# Mutations at the interface of an antibody Fv with ferrous iron transport protein A

An arginine on a surface loop of ferrous iron transport protein A, from a Deltaproteobacteria bacterium, meets the starting antibody Fv through both its charged side chain and its backbone. The light chain (LC) holds this loop, while the heavy chain (HC) lays CDR-H3 along the adjoining strand and against a helix. All structures and outcomes here are computed, and none rests on a binding measurement.

Target sequence: MPPLSTLPAGESGEIAAINADHHTISRLHSTGFSVQTQVQMIQNTGKGPLIVFVRGTEIALGRREADSIMITGTNSLEEAEK

Starting Fv: VH: QVQLQESGPGLVKPSETLSLTCTVSGGSISSSFYSLGWIRQPPGKGLEWIGSIYPDRITYYNPSLKSRVTISVDTSKNQFSLKMNSMTAADTAVYYCARVDLDPDEDVPVQIIEPKVYWGQGTLVTVSS VL: QSALTQPPSVSGAPGQRVAISCTGSSALVAAGYDVHWYQQLPRTAPKLLIYGNSNRPSGVPDRFSGSQSGTSASLVITGLQPEDEADYFCQSYDISRKATVFGTGTKVTVL

The predicted pose of the binder on its target:
């Protein structure tokens, strides 16, 4: 299962696991990151924070935090529409 | 300060194609993260999202309109456009363009970003013979 | 066609509290998707009022507040003022259609 930090912009996936300490997991849960939640990548330039769409809201996420979030079922939205 | 202005015909004949342009001033379409969108409102009625486009040309459309709608960007003119085929009287509405800017704080590891949302003033499009 | 239902109108006297509900199907609010609110003053474009259920953008007075619970979200206006007379729309995301959806709209009248 790849980490969220590797998901290209325009692709989406489902959160399968969060491998972090309890403090980080609590913060992620409070902003809408939980197992089985859909995540869409909005901006991933390879450096700096990522921007993701979670539960209908844009969330900024640090790369270290994104490395701890494992995703599955990834799809390219642009390819899916064609 | 970002400003949006819709331009295009106010009258379209049935079965013809609507073509609208939104000109962005006070901010570049090719800089920093943002999304661009089209929303319409029939007179006296509610808002309907038409579609949105993101910087990498990643585009989402309302499924009920998707077969006849195209959104595109011209970065050299700082503009984005809506084309809607096969217009009918039911498509009479005020058409708005909108922009959402996101500017995350690099020091915050998890942040709900305050969006800066800009709307054009709207342009009425009437579909009539 | 909207899966987000709002009352058509609410009214209150100046200084009073009004509340606007936004009720969604299992694919929207009930599925935990966030609700955003827009204010539309007469003959103007909408303006973002609340994002992510309860967050106020800069410049929005604290008499506006939002919340979300179960199948419903609520916008509350306390200390109602004449300039609050407007249409109010909730907005959410329908994951099954992959589409942004606006509520049916509520006209607030200040008596």

Numbering is sequential along each chain and follows no antibody scheme. Each step mutates the template, the best design so far, and is compared with it.

## Step 1: LC I95G

LC I95G leaves predicted affinity essentially unchanged. In CDR-L3, the isoleucine rests against target Q38, whereas glycine makes no lasting contact. Packing on this polar strand residue appears to contribute little, and the template keeps isoleucine.

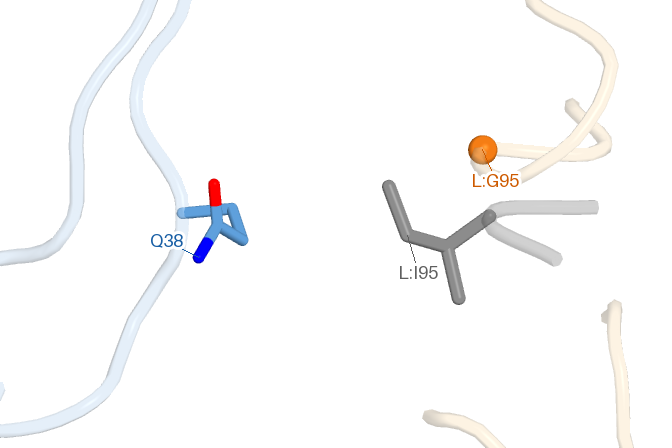
LC I95G beside target Q38, with the old side chain gray, the new one orange and target residues blue, as in all close-ups. In every panel, a dashed line is a polar contact in that particular model; the description keeps to bonds found in a majority of the models.

## Step 2: HC V110G

With HC V110G, predicted affinity falls sharply. This CDR-H3 valine sits among target L28 and T31, on a helix, and L61, on a strand. With glycine, the complex can no longer be modelled reliably. The valine probably anchors the loop in a largely hydrophobic recess that glycine cannot fill, and it is retained.

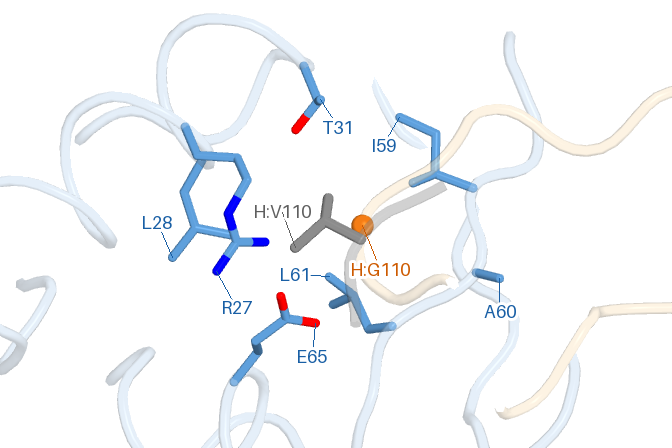
HC V110G with target L28, T31, L61 and their neighbors.

## Step 3: HC I58H

HC I58H ranks worse and is discarded. The CDR-H2 isoleucine touches target A9 and G10, while histidine reaches only G10. The lost contact need not be the cause, since a bulkier, more polar ring may simply suit this spot poorly.

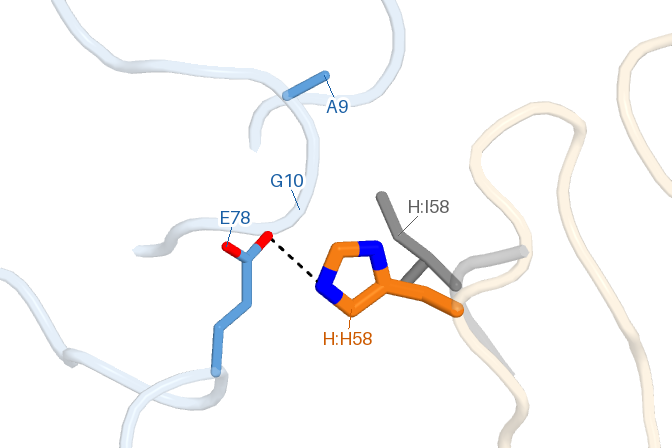
HC I58H near target A9, G10 and E78.

## Step 4: LC G52A

Predicted affinity rises with LC G52A. The CDR-L2 glycine only grazes target T57, and alanine packs against it. The added methyl group probably fills a small gap beside the threonine and may also stiffen the LC backbone. LC A52 enters the template.

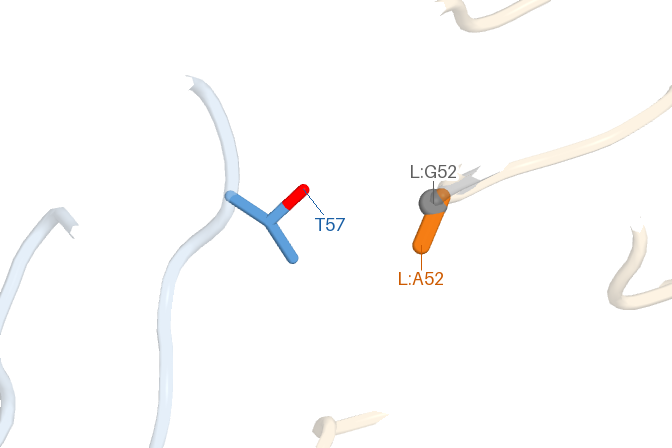
LC G52A beside target T57.

## Step 5: HC Y60W+Y61K+P109L

HC Y60W+Y61K+P109L increases predicted affinity. In CDR-H2, HC W60 gives up the tyrosine's hydrogen bond and packing with target Q40 to lie against G10 and E79. HC K61 forms a salt bridge with target E81, in the acidic C-terminal tail, where tyrosine had no stable partner.

In CDR-H3, HC L109 keeps the proline's backbone hydrogen bond to target G62 and its contact with E65, and also reaches R27. Nearby, HC V108 gains packing on target P49 and A60. The gain cannot be assigned to any single mutation, and all three are carried forward.

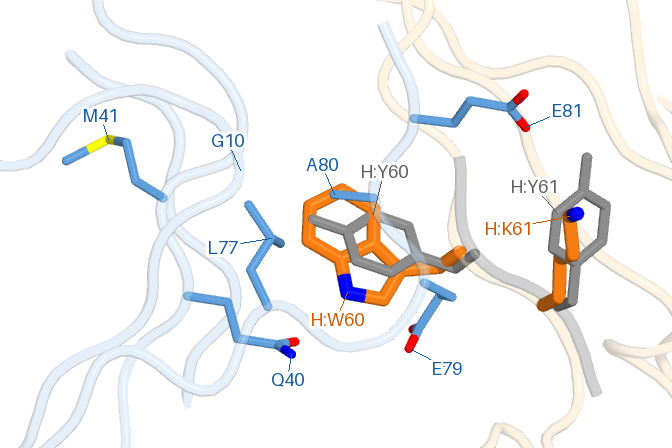
HC Y60W+Y61K with target G10, Q40, E79, E81 and nearby residues.

## Step 6: HC W60F+K61Y+L109P

The HC W60F+K61Y+L109P variant ranks worse. HC F60 touches target L77 instead of G10 and E79, while the two reversions remove the E81 salt bridge and the R27 contact. HC V108 also loses its packing on target P49, A60 and L61. Either CDR could account for the decline, and the template stands.

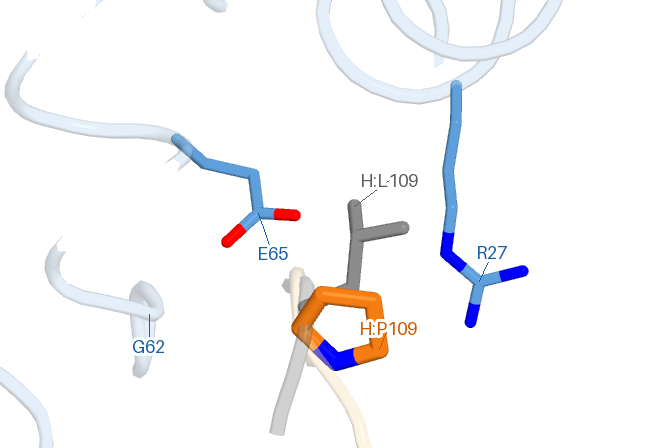
HC L109P with target R27, G62 and E65.

## Step 7: HC P104V + LC D34A+H36S

Predicted affinity decreases for HC P104V + LC D34A+H36S. In CDR-H3, valine keeps the proline's contacts with target I51 and A60 and adds P49. In CDR-L1, LC A34 retains the backbone hydrogen bond to target R55 but loses the aspartate's packing and salt bridge there, along with its hydrogen bond to T57. LC S36 lacks the histidine's hydrogen bond to the target G56 backbone and its packing on T57.

The loss of this polar network is a plausible cause, although no mutation is tested alone. None is kept.

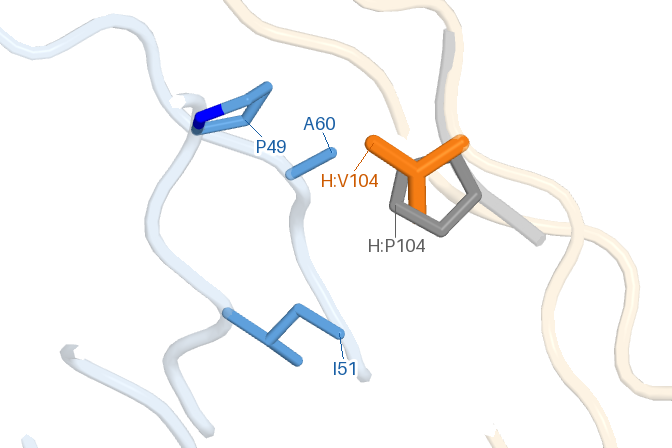
HC P104V with target P49, I51 and A60.

## Step 8: HC T59I

HC T59I ranks level with the template and is not adopted. The CDR-H2 threonine lies at the fringe of target A80 and E81, and isoleucine packs on A80. Meanwhile, HC W60 loses its contacts with target G10 and E79, and HC K61 its salt bridge. Either these changes cancel or contacts in this region carry little weight.

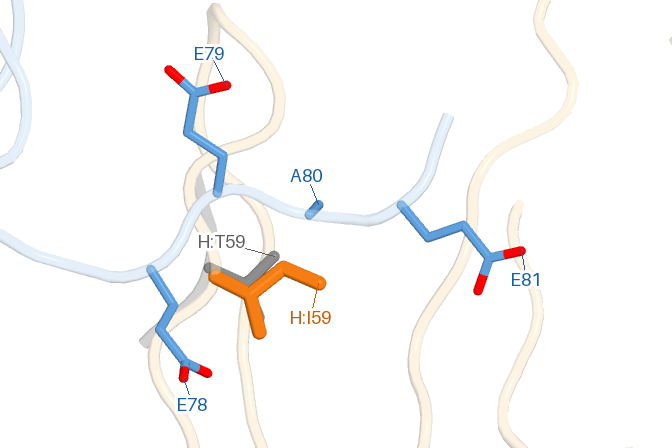
HC T59I beside target E78, E79, A80 and E81.

## Step 9: HC R57G+V108P+L109P

Predicted affinity holds steady with HC R57G+V108P+L109P. In CDR-H2, glycine, like arginine, hardly meets target E81 and K82. HC P108 keeps the valine's packing on target P49 and A60, loses L61 and adds a backbone hydrogen bond to G62. HC P109 preserves the leucine's contacts with target R27, G62 and E65. Compact prolines thus seem compatible with this stretch of CDR-H3, but the template is unchanged.

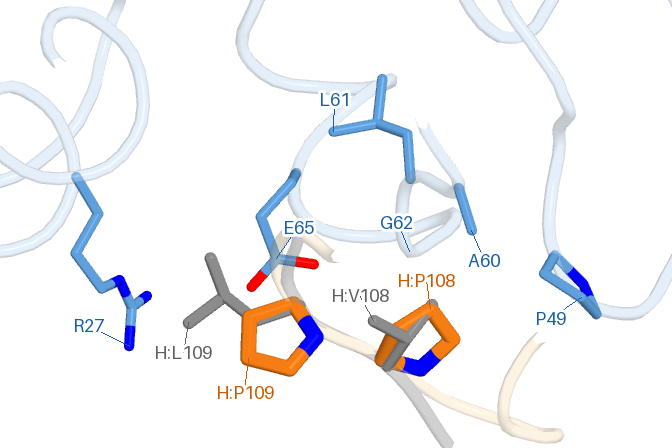
HC V108P+L109P with target R27, P49, A60, L61, G62 and E65.

## Step 10: LC G32N

LC G32N makes no appreciable difference to predicted affinity. Glycine and asparagine both only skim target R55, so the new amide in CDR-L1 apparently finds no useful partner. Glycine stays.

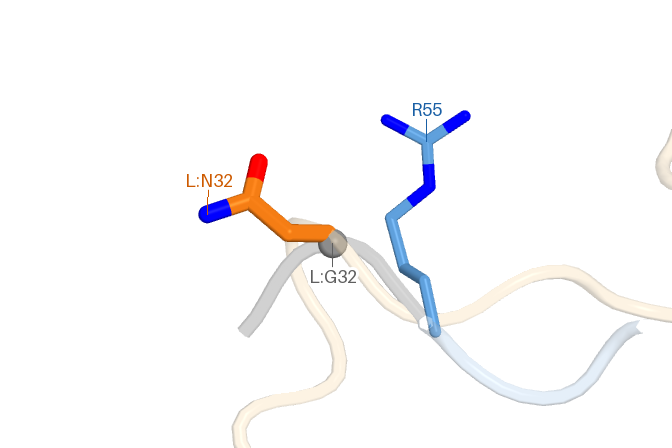
LC G32N near target R55.

## Step 11: HC Y54N+L109R + LC Y33L

The combination HC Y54N+L109R + LC Y33L ranks about the same. In CDR-H2, HC N54 loses the tyrosine's hydrogen bond to target E58 and most of its contact with I42. In CDR-L1, LC L33 still packs on target R55 but no longer on G56. HC R109 keeps the G62 backbone bond and trades target R27 for a hydrogen bond to T24 and a salt bridge with E65.

The HC W60 and K61 contacts also lapse. Gains may offset losses, and the set is not carried forward.

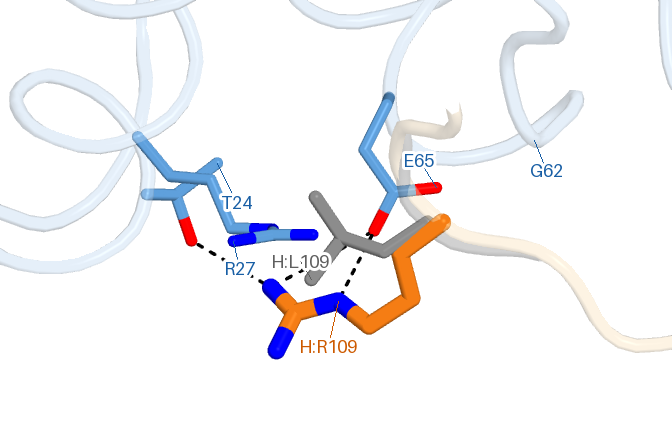
HC L109R with target T24, R27, G62 and E65.

## Step 12: HC V108Y

Predicted affinity falls steeply with HC V108Y. Valine fits against target P49, A60 and L61, whereas tyrosine loses this packing and merely brushes G62. Since proline is tolerated here in step 9, the aromatic ring is probably too large for the space. The template keeps valine.

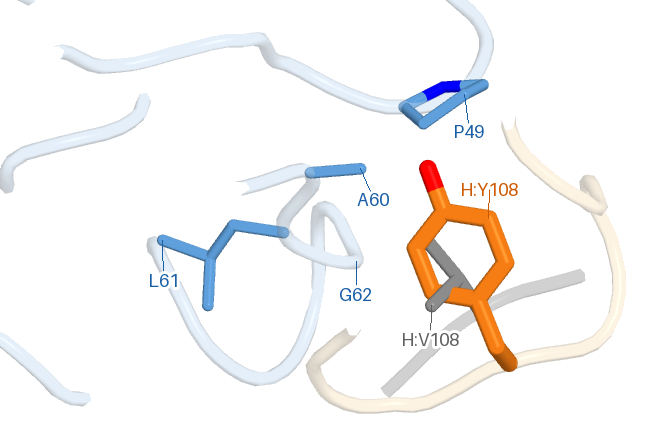
HC V108Y with target P49, A60, L61 and G62.

## Step 13: HC F33T+K61H+P104Q

HC F33T+K61H+P104Q decreases predicted affinity and is set aside. In CDR-H1, threonine loses the phenylalanine's packing on target Q43 and I51. HC H61 forms no salt bridge with target E81, and HC W60 loses its contacts too. HC Q104 still touches target I51 and A60, but with a polar side chain.

Because the HC W60 and K61 contacts vanish without penalty in steps 8 and 11, poorer hydrophobic cover of target I51 is the likelier explanation, though it is not isolated.

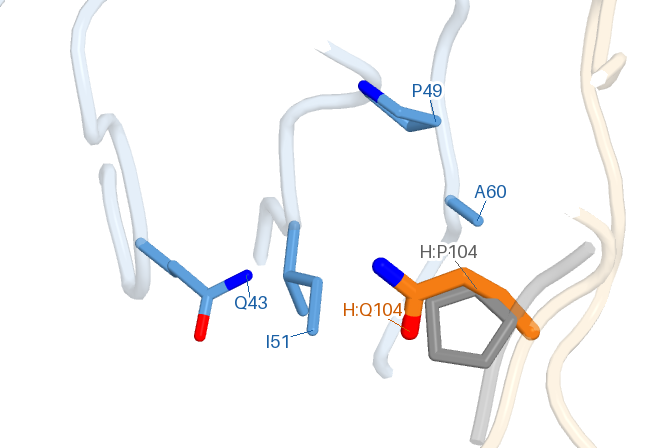
HC P104Q with target Q43, P49, I51 and A60.

## Step 14: HC Q111V

HC Q111V ranks far worse, so glutamine is retained. Both residues make a backbone hydrogen bond from CDR-H3 to target A60, and nearby HC V108 loses its packing on target L61. These contacts do not explain so large a drop. The glutamine may help to shape the loop itself.

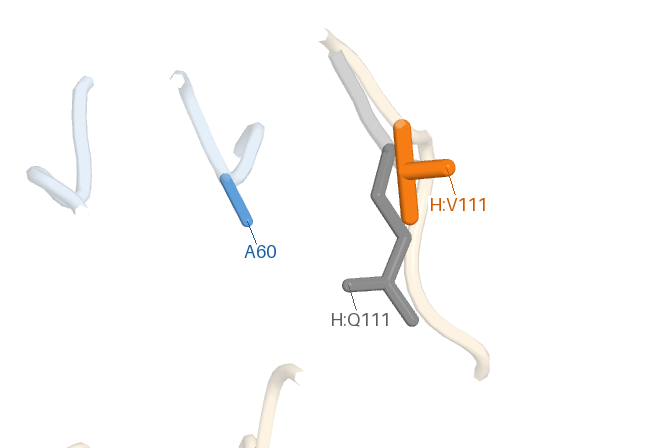
HC Q111V beside target A60.

## Step 15: HC R57K

After HC R57K, predicted affinity is much as before. Lysine conserves the positive charge and, like arginine, makes only marginal contact with target E81 and K82. This agrees with step 9 in suggesting a peripheral position, and arginine remains.

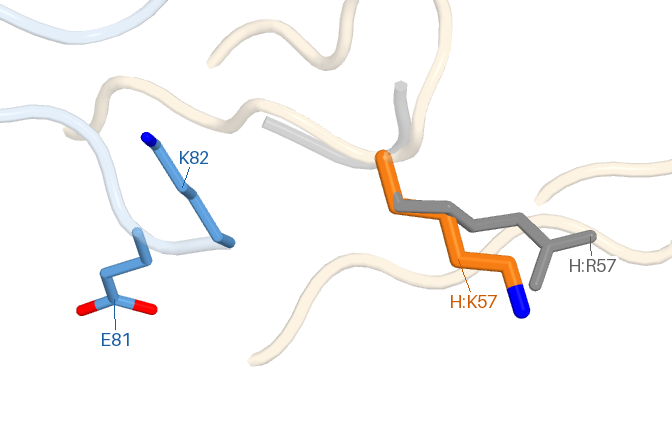
HC R57K near target E81 and K82.

## Step 16: HC I58A

HC I58A neither raises nor lowers predicted affinity appreciably, and is not adopted. Alanine gives up the packing on target A9 and G10 and only skirts A80. That packing therefore seems dispensable, which suggests that the penalty in step 3 comes from introducing histidine.

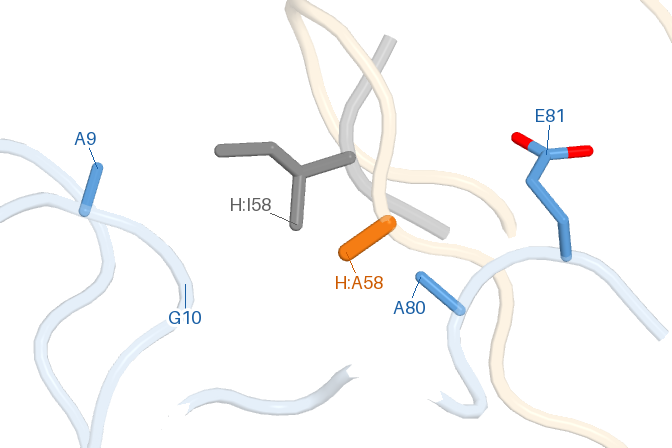
HC I58A with target A9, G10, A80 and E81.

## Step 17: HC I58V+K61N+L109K

The ranking hardly moves with HC I58V+K61N+L109K. HC V58 keeps target G10 but not A9, and HC N61 loses the E81 salt bridge. HC K109 retains the backbone bond to target G62 and the packing on E65, without reaching R27. These side-chain contacts again look replaceable, and the template stays as it is.

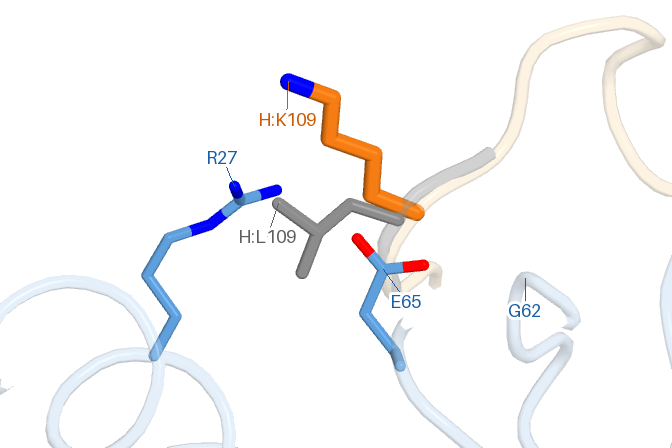
HC L109K with target R27, G62 and E65.

## Final design

The best design combines LC G52A with HC Y60W+Y61K+P109L. Its predicted affinity is far higher than that of the starting Fv, and its interface is modelled with confidence.

Final Fv: VH: QVQLQESGPGLVKPSETLSLTCTVSGGSISSSFYSLGWIRQPPGKGLEWIGSIYPDRITWKNPSLKSRVTISVDTSKNQFSLKMNSMTAADTAVYYCARVDLDPDEDVLVQIIEPKVYWGQGTLVTVSS VL: QSALTQPPSVSGAPGQRVAISCTGSSALVAAGYDVHWYQQLPRTAPKLLIYANSNRPSGVPDRFSGSQSGTSASLVITGLQPEDEADYFCQSYDISRKATVFGTGTKVTVL

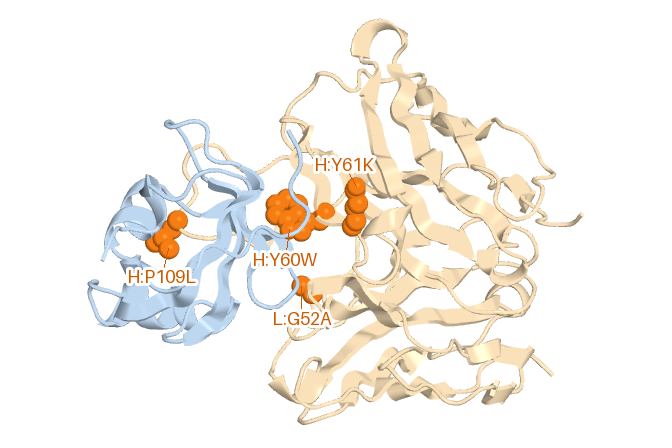
The final complex, with the target pale blue, the Fv pale orange and side chains that differ from the start shown as orange spheres.

## What the predictions favor against this target

The predictions favor a CDR-H3 that pairs its backbone with target A60 and G62 and places compact hydrophobic side chains alongside. HC 110 favors valine, which in the final model meets target R27, L28, T31, F33 and L61. HC 108 suits valine, or proline in the combination tested, and HC 111 favors glutamine for reasons the contacts leave open. HC I112 and I113 cover target I59, but their contribution is untested.

At the target's R55–T57 segment, alanine is preferred to glycine at LC 52. Combined mutations also support keeping the polar LC D34 and H36 there, and the nonpolar HC F33 and P104 over target I51.

HC W60, K61 and L109 are favored as a set, although their individual contacts can be lost without a predicted cost and HC 109 accepts varied side chains in combination with other changes. HC 57, HC 59, LC 32 and LC 95 tolerate the substitutions tried, and HC 58 accepts smaller aliphatic residues. The mutations most clearly to avoid are HC V110G, V108Y and Q111V, followed by HC I58H.